# Nanobody substitutions against a RidA family protein

A tyrosine on one helix marks this site on the target, a RidA family protein from Pseudomonadota. Around it lie glutamates, arginines and stretches of loop, facing a nanobody (VHH) binder. Every structure and verdict below comes from computation, and no affinity has been measured.

Target sequence: MRKQTVEIGKENAVYGTSSRAFEKYGYSPAVKANGLLFIAGTVGVRPDGAVPDSVEEQSELAFRRLSEILRLEGLTMADLVEVVSYHVDIGNNLKDFIPAKERYFENPFPTWTIIGVEALARPALKVEIRSIAVLRT

Starting nanobody: QVQLVESGGGLVQPGGSLRLSCAASGFTFSKYHMIWVRQAPGKGPEWIAYIFSSIALERDDSTKGRFTISRDNAKNTLYLQMTSLKPEDTALYYCARFKFVRNLIEYRGPGTQVTVSS

Predicted starting complex, target first:
């Protein structure tokens, strides 16, 4: 009741082989509490586990994963209230992220923090997106 | 003016294959997510798959592994390769321009009928 986890099935087409990571590394894809959906960072990994070289493709994949979590809970990107995106080599890579962001959002926008980081969990990852949505009543 | 026109439907025997095409015009095709949807009589629409660039996502469990979405941005054409067809795949198939922000089908074509019957 106060805390409910979201599960992603092993057959989920968006996550593919990554669906096993939650149990393996001990975290939830998302958690519902107090009318909010807390969404773990999503990254640019293909269903087969490969990380594409292109920052735009990684960005599209990260948003696809985010959209999938929202879909499983009956939500859309329009229900996001806060987004934080983390960027490796932000000075060179942010420009390739922006077109993907623009495809997934419209007014009214969530809050958004954009920050550069030294690295993400896998060496090839260039973008990660953490977010919070409001649940529908 | 946005136009989407599907082709490639028809009558096919169970176990057969079809390739559906969707010709797009009136917008910058490569900048948009595209989706295939089917609708059988008496049923609601089923979202089969969507795609941007080379990144495809199959949505429908009943077609998983049998239907493959693809696109050719140079030819402004969306495709659905269908294999191992079953009578329950009989439906009107249409392509659409899609936005994730509200899971909105913005524009769709008139569709192409696929009938799987012996």
């Amino acid at each position: 009741m106060r805390k409910q986890t979201v599960e992603i099935g092993k057959e989920n087409a968006v996550y593919g082989t990554s669906s096993r990571a939650f149990e393996k590394y001990g975290y939830s894809p998302a958690v519902k509490a107090n009318g909010l959906l807390f969404i773990a960072g999503t990254v640019g990994v293909r269903p087969d586990g490969a990380v594409p070289d292109s920052v735009e493709e990684q960005s599209e994949l990260a948003f696809r994963r985010l959209s999938e979590i929202l879909r499983l809970e009956g939500l859309t990107m329009a229900d996001l209230v806060e987004v934080v995106s983390y960027h490796v080599d932000i000075g060179n890579n942010l420009k390739d992220f922006i077109p993907a962001k623009e495809r997934y959002f419209e007014n009214p926008f969530p809050t958004w923090t954009i920050i550069g980081v030294e690295a993400l969990a896998r060496p090839a990852l260039k973008v990660e997106i953490r977010s919070i949505a409001v649940l529908r009543t | 003016q946005v136009q989407l026109v599907e082709s490639g439907g028809g009558l096919v025997q169970p176990g057969g294959s079809l390739r559906l095409s969707c010709a797009a015009s009136g917008f910058t095709f490569s900048k948009y997510h595209m989706i295939w949807v089917r609708q059988a009589p008496g049923k609601g629409p089923e979202w089969i798959a969507y795609i941007f660039s080379s990144i495809a996502l199959e949505r429908d469990d009943s077609t998983k592994g049998r239907f493959t979405i693809s696109r050719d941005n140079a030819k402004n054409t969306l495709y659905l390769q269908m294999t191992s067809l079953k009578p329950e795949d009989t439906a009107l198939y249409y392509c659409a321009r899609f936005k994730f922000v509200r899971n909105l089908i913005e524009y769709r074509g008139p569709g192409t009928q696929v009938t799987v019957s012996s």

Numbering runs sequentially along each chain, without an antibody scheme. Each step makes substitutions in the template, the best nanobody so far, and is judged against it.

1. What follows from changing lysine 31 to glutamine in CDR1 and phenylalanine 100 to tyrosine in CDR3? The pair is predicted to be damaging. In the template, Lys31 only grazes target Arg103, while Phe100 rests against target Arg64, Ser67 and Tyr104. The variant cannot be placed reliably, and neither substitution can be blamed alone.

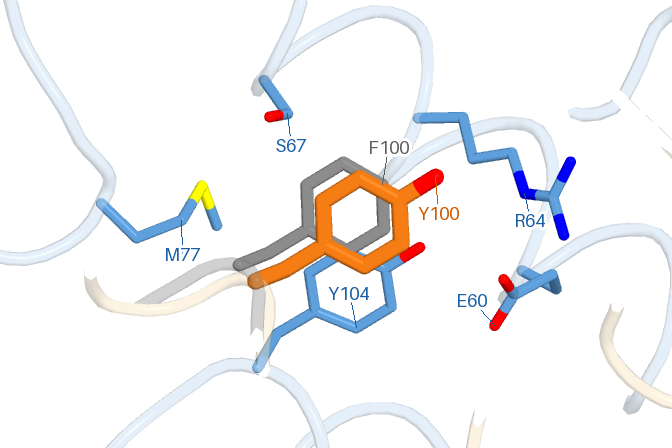
Phenylalanine 100 to tyrosine, with the old side chain gray, the new one orange, and target residues including Arg64, Ser67 and Tyr104 blue. The close-ups each come from a single predicted structure, whose polar contacts are dashed; the text counts only contacts that most of the models share.

2. How does histidine 33 to arginine in CDR1 fare alongside leucine 57 to tryptophan in CDR2? Together they are predicted to be severely damaging. His33 hydrogen-bonds to target Glu60 and Tyr104 and lies against target Arg103; Leu57 meets target Ala13 and Val14. Both replacements are larger, so crowding is plausible, but no dependable structure shows it.

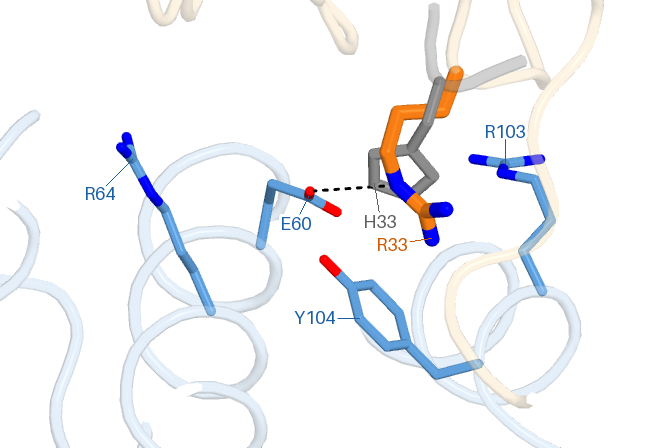
Histidine 33 to arginine, beside target Glu60, Arg64, Arg103 and Tyr104.

3. What about histidine 33 to aspartate alone? This is also predicted to be severely damaging. Its binding geometry is uncertain, but aspartate would remove a ring that can donate hydrogen bonds and put a negative charge beside target Glu60.

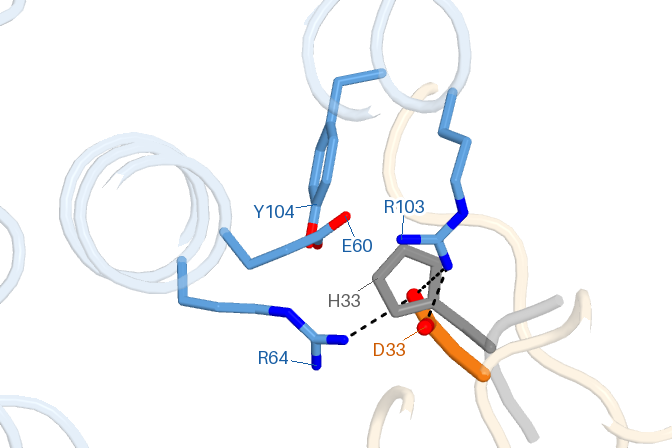
Histidine 33 to aspartate, with target Glu60, Arg103 and Tyr104.

4. What does histidine 33 to phenylalanine do? The substitution is predicted to be damaging, and no convincing complex emerges. Phenylalanine keeps a flat ring but cannot reproduce the hydrogen bonds to target Glu60 and Tyr104, suggesting that aromatic character is not enough.

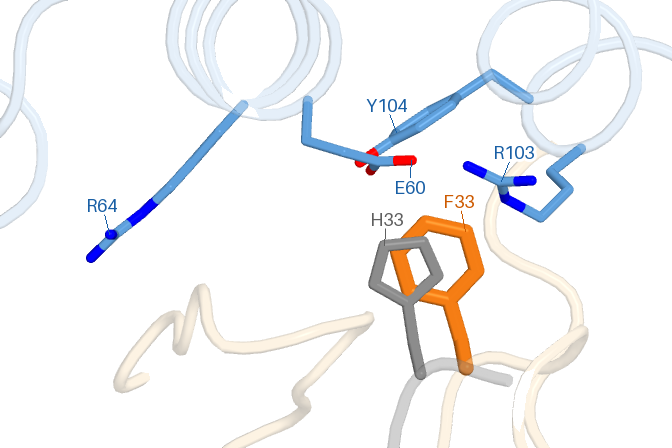
Histidine 33 to phenylalanine, near target Glu60, Arg103 and Tyr104.

5. What comes of pairing serine 54 to asparagine in CDR2 with phenylalanine 100 to histidine? The predicted effect is damaging, with the new contacts unresolved. Ser54 merely brushes target Glu57, so the smaller, more polar ring at the well-packed position 100 is a reasonable suspect, although this step cannot separate the two.

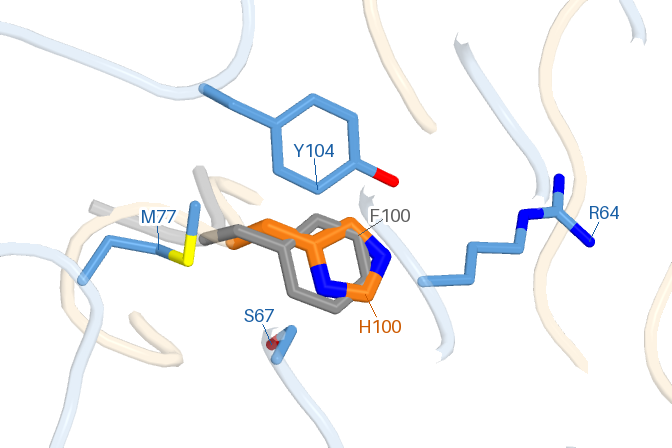
Phenylalanine 100 to histidine, among target Arg64, Ser67, Met77 and Tyr104.

6. How does the template respond to asparagine 103 to glutamate in CDR3? The change is predicted to be tolerated, without a gain, and is not kept. Asn103 has glancing contact with target Leu75 and Thr76, and the glutamate has equally faint contact with target Ser67, Arg71 and Thr76. It forms no salt bridge despite the nearby arginine.

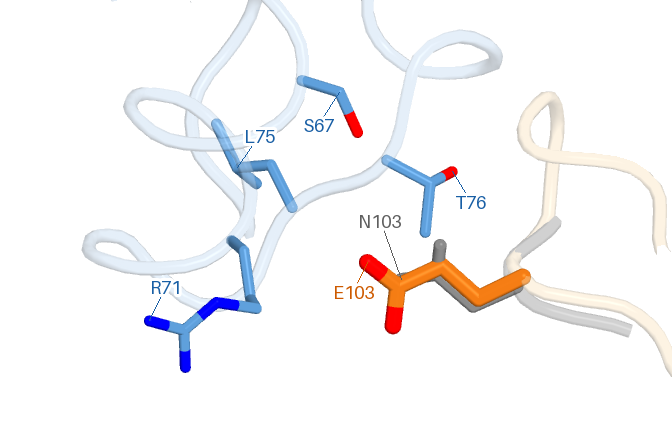
Asparagine 103 to glutamate, near target Ser67, Arg71, Leu75 and Thr76.

7. What happens with lysine 31 to glutamate plus histidine 33 to threonine? The combination is predicted to be severely damaging and yields no trustworthy pose. Threonine is probably too short to link target Glu60 and Tyr104 as histidine does, though the charge reversal at binder position 31 may also contribute.

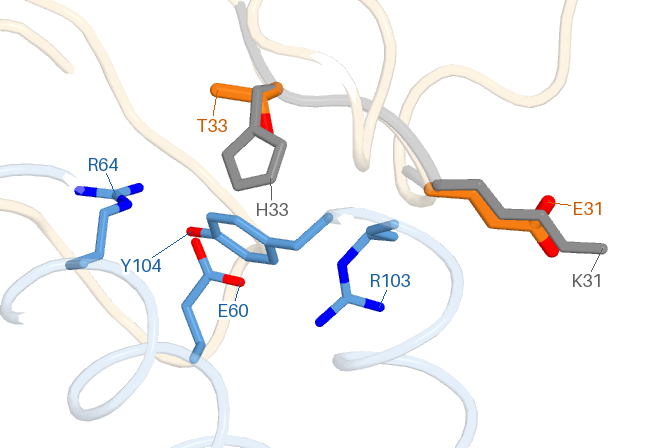
Histidine 33 to threonine and lysine 31 to glutamate, laid onto the earlier design's pose beside target Glu60, Arg103 and Tyr104.

8. What is the effect of asparagine 103 to glycine? It is predicted to be damaging, and the nanobody's placement becomes uncertain. The light contacts of Asn103 do not explain this. Glycine may loosen CDR3, where nearby Val101 makes backbone hydrogen bonds to target Thr76 and Ala78.

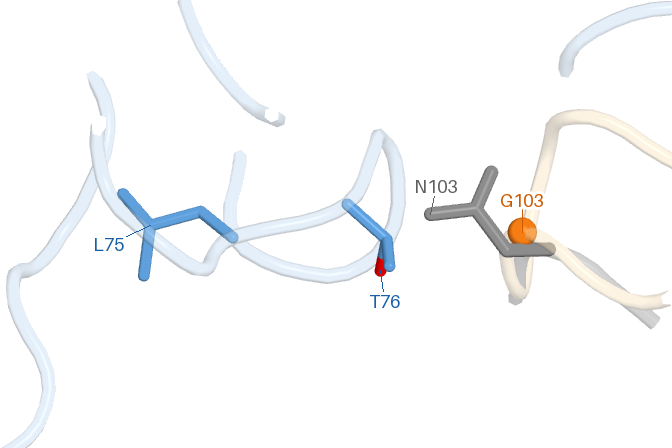
Asparagine 103 to glycine, beside target Leu75 and Thr76.

9. How does phenylalanine 100 to aspartate compare? The prediction is that it is severely damaging. Aspartate might in principle pair with target Arg64, but no reliable model supports that. Losing the broad ring against target Arg64, Ser67 and Tyr104 probably costs more than a charge can return.

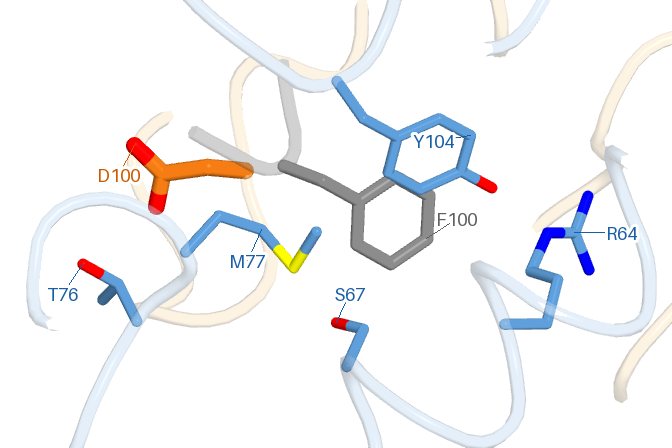
Phenylalanine 100 to aspartate, laid onto the earlier design's pose among target Arg64, Ser67, Met77 and Tyr104.

10. What does serine 54 to threonine change? It is predicted to be tolerated, level with the template, so serine stays. The marginal touch on target Glu57 gives way to no lasting contact, which suggests that it contributes little in this template.

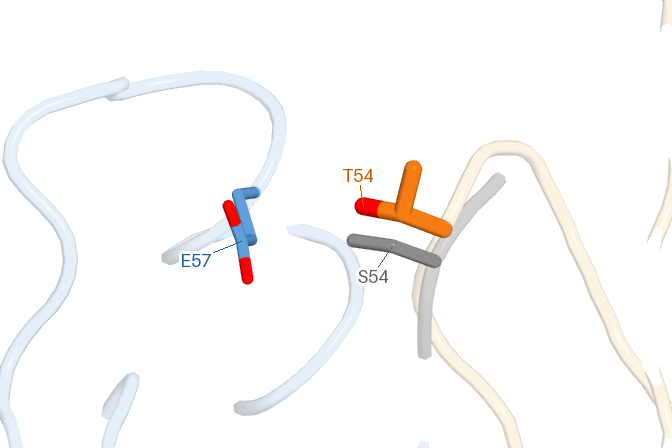
Serine 54 to threonine, with target Glu57.

11. Where does histidine 33 to tyrosine lead? This substitution is predicted to be damaging, with no well-defined complex. Tyrosine offers both a ring and a hydrogen-bonding group, but its hydroxyl lies farther out than histidine's nitrogens. Target Glu60 and Tyr104 seem to need polar atoms at histidine's particular reach.

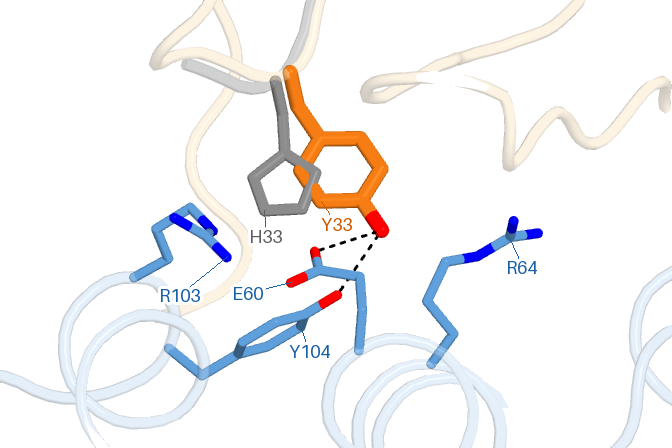
Histidine 33 to tyrosine, beside target Glu60, Arg103 and Tyr104.

12. And phenylalanine 100 to leucine? Leucine is predicted to be damaging, and its contacts cannot be assigned. It remains hydrophobic but is smaller and branched. Read with the other variants here, this suggests that a flat, nonpolar ring best fits against target Arg64 and Tyr104.

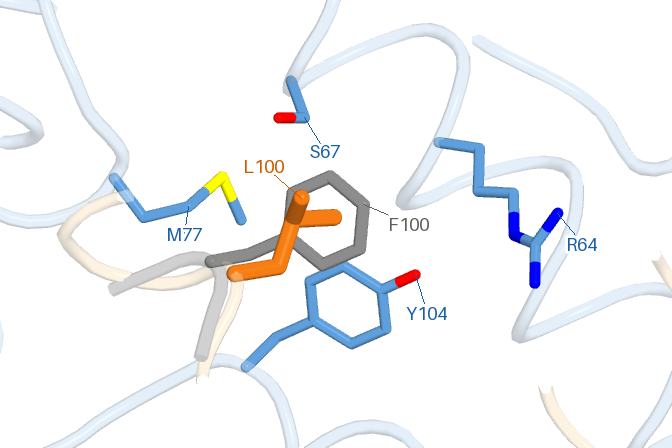
Phenylalanine 100 to leucine, among target Arg64, Ser67, Met77 and Tyr104.

13. What results from tyrosine 50 to glutamine in CDR2 with asparagine 103 to leucine? The pair is predicted to be advantageous, and both enter the template. Tyr50 only leans on target Arg64, whereas Gln50 also hydrogen-bonds to it. Leu103 settles against target Arg71 and Thr76, replacing asparagine's faint contacts. Among other shifts, binder Val101 gains a backbone hydrogen bond with target Met77, and binder Ile55 loses one with target Arg64. Neither substitution can take sole credit.

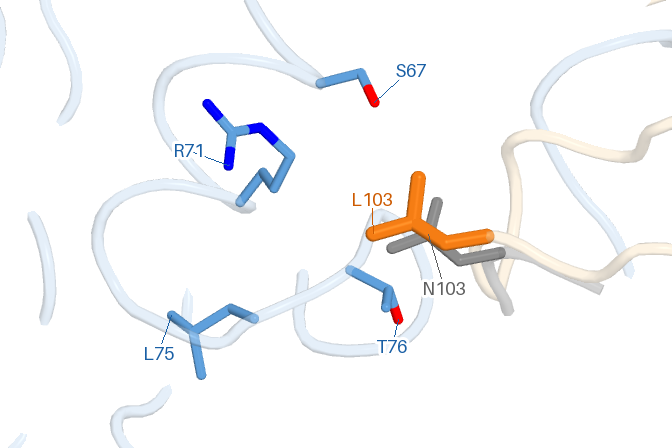
Asparagine 103 to leucine, near target Ser67, Arg71, Leu75 and Thr76.

14. How does phenylalanine 52 to leucine in CDR2 turn out? It is predicted to be severely damaging, leaving no credible bound arrangement. Phe52 lies against target Glu60 and Arg103, both of which binder His33 also touches. Leucine presumably cannot cover those long side chains as a ring does.

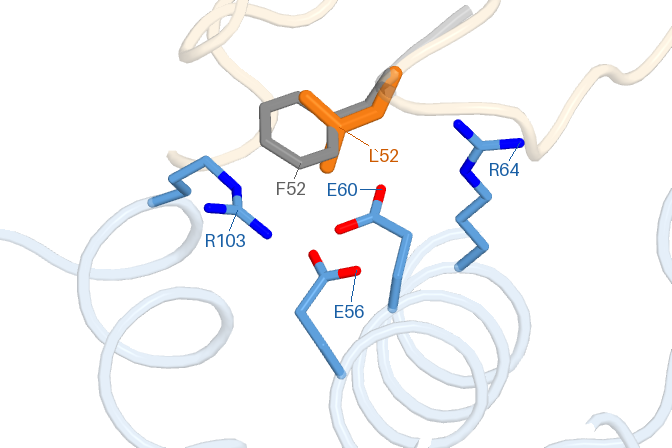
Phenylalanine 52 to leucine, with target Glu56, Glu60, Arg64 and Arg103.

15. What follows from leucine 57 to aspartate? This is predicted to be strongly advantageous and is carried forward. In the current template, Leu57 rests against target Pro47 and Arg64. Asp57 instead forms a salt bridge with that arginine and fits against target Ala13 and Val14. Binder Ser54 gains a hydrogen bond to target Glu57, and binder Asp60 gains one to the backbone of target Ala13, while binder Gln50 loses its hold on target Arg64. The charge pair probably drives the gain, helped by these adjustments.

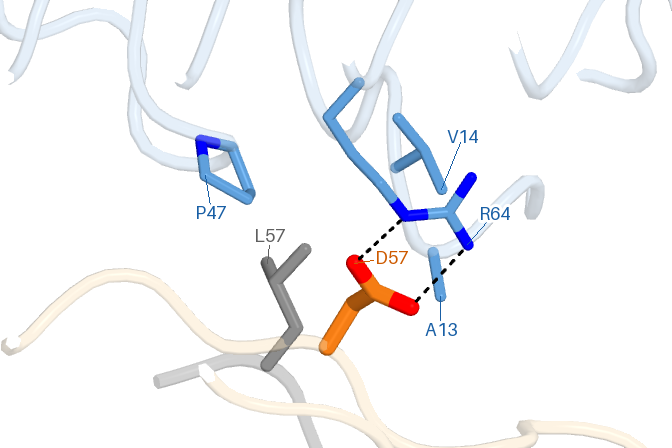
Leucine 57 to aspartate, among target Ala13, Val14, Pro47 and Arg64.

16. What if leucine 103 to asparagine restores the starting residue? The reversal is predicted to be tolerated, with no real difference, and leucine remains. Either side chain sits against target Thr76. Leucine therefore seems dispensable here, hinting that Gln50 matters more in step 13, although the template has since changed.

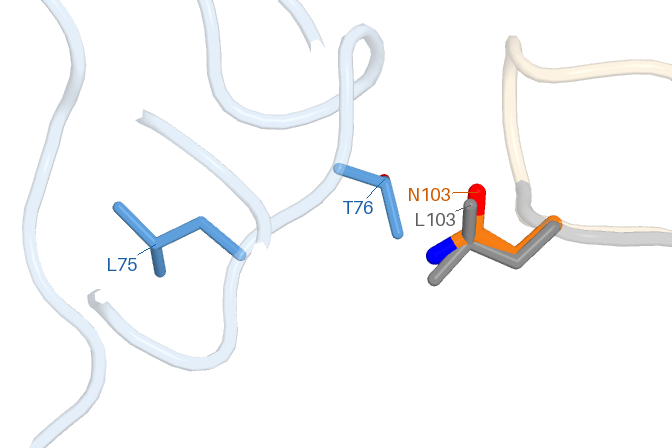
Leucine 103 to asparagine, beside target Leu75 and Thr76.

17. What does leucine 104 to arginine in CDR3 do? It is predicted to be advantageous and joins the template. Neither side chain keeps a steady contact with the target, so the contacts do not explain the gain.

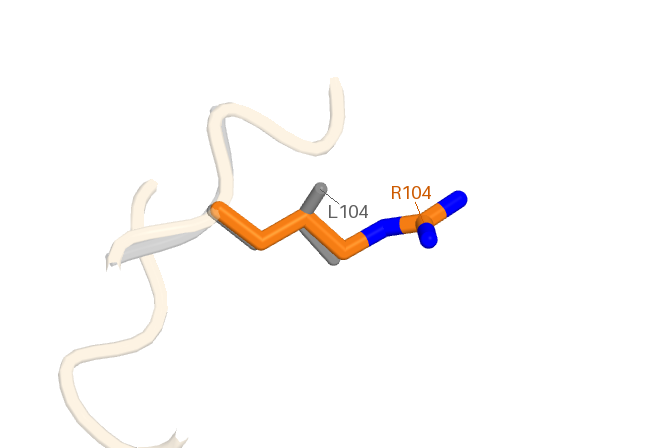
Leucine 104 to arginine, with no target residue close enough to be drawn.

The best design in the series carries tyrosine 50 to glutamine, leucine 57 to aspartate, asparagine 103 to leucine and leucine 104 to arginine. It ranks far above the start, and its interface is predicted with confidence.

Final nanobody: QVQLVESGGGLVQPGGSLRLSCAASGFTFSKYHMIWVRQAPGKGPEWIAQIFSSIADERDDSTKGRFTISRDNAKNTLYLQMTSLKPEDTALYYCARFKFVRLRIEYRGPGTQVTVSS

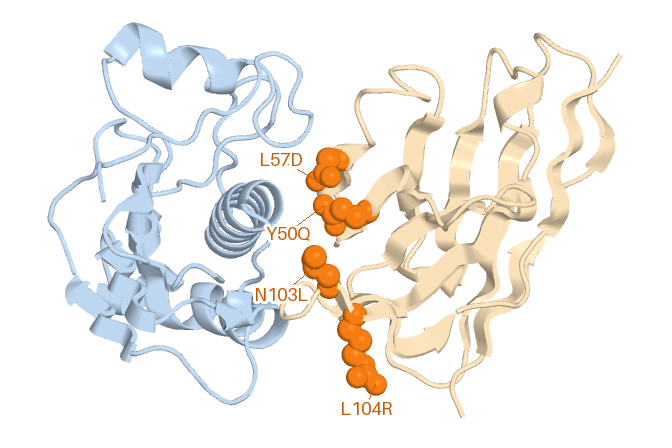
The whole final complex, with the target pale blue, the binder pale orange and side chains that differ from the start as orange spheres.

Against this target, the predictions favor a binder built around three rings: His33, hydrogen-bonded to target Glu60 and Tyr104; Phe52, against target Glu60 and Arg103; and Phe100, against target Arg64, Ser67 and Tyr104. They also strongly favor aspartate over leucine at binder position 57, where it pairs with target Arg64.

Other modelled contacts are untested by substitution. Binder Ile55 covers target Glu57, Glu60 and Leu61, the backbone of binder Val101 bonds to target Thr76 and Ala78, and binder Lys64 and Arg102 form salt bridges with target Glu11 and Glu106, respectively.

The binder's periphery appears more forgiving: position 54 accepts serine or threonine, position 103 accepts asparagine, glutamate or leucine, and arginine is favored at 104 for reasons that remain unclear. The predictions argue against replacing His33, trading either phenylalanine for leucine, putting aspartate at 100, or placing glycine at 103.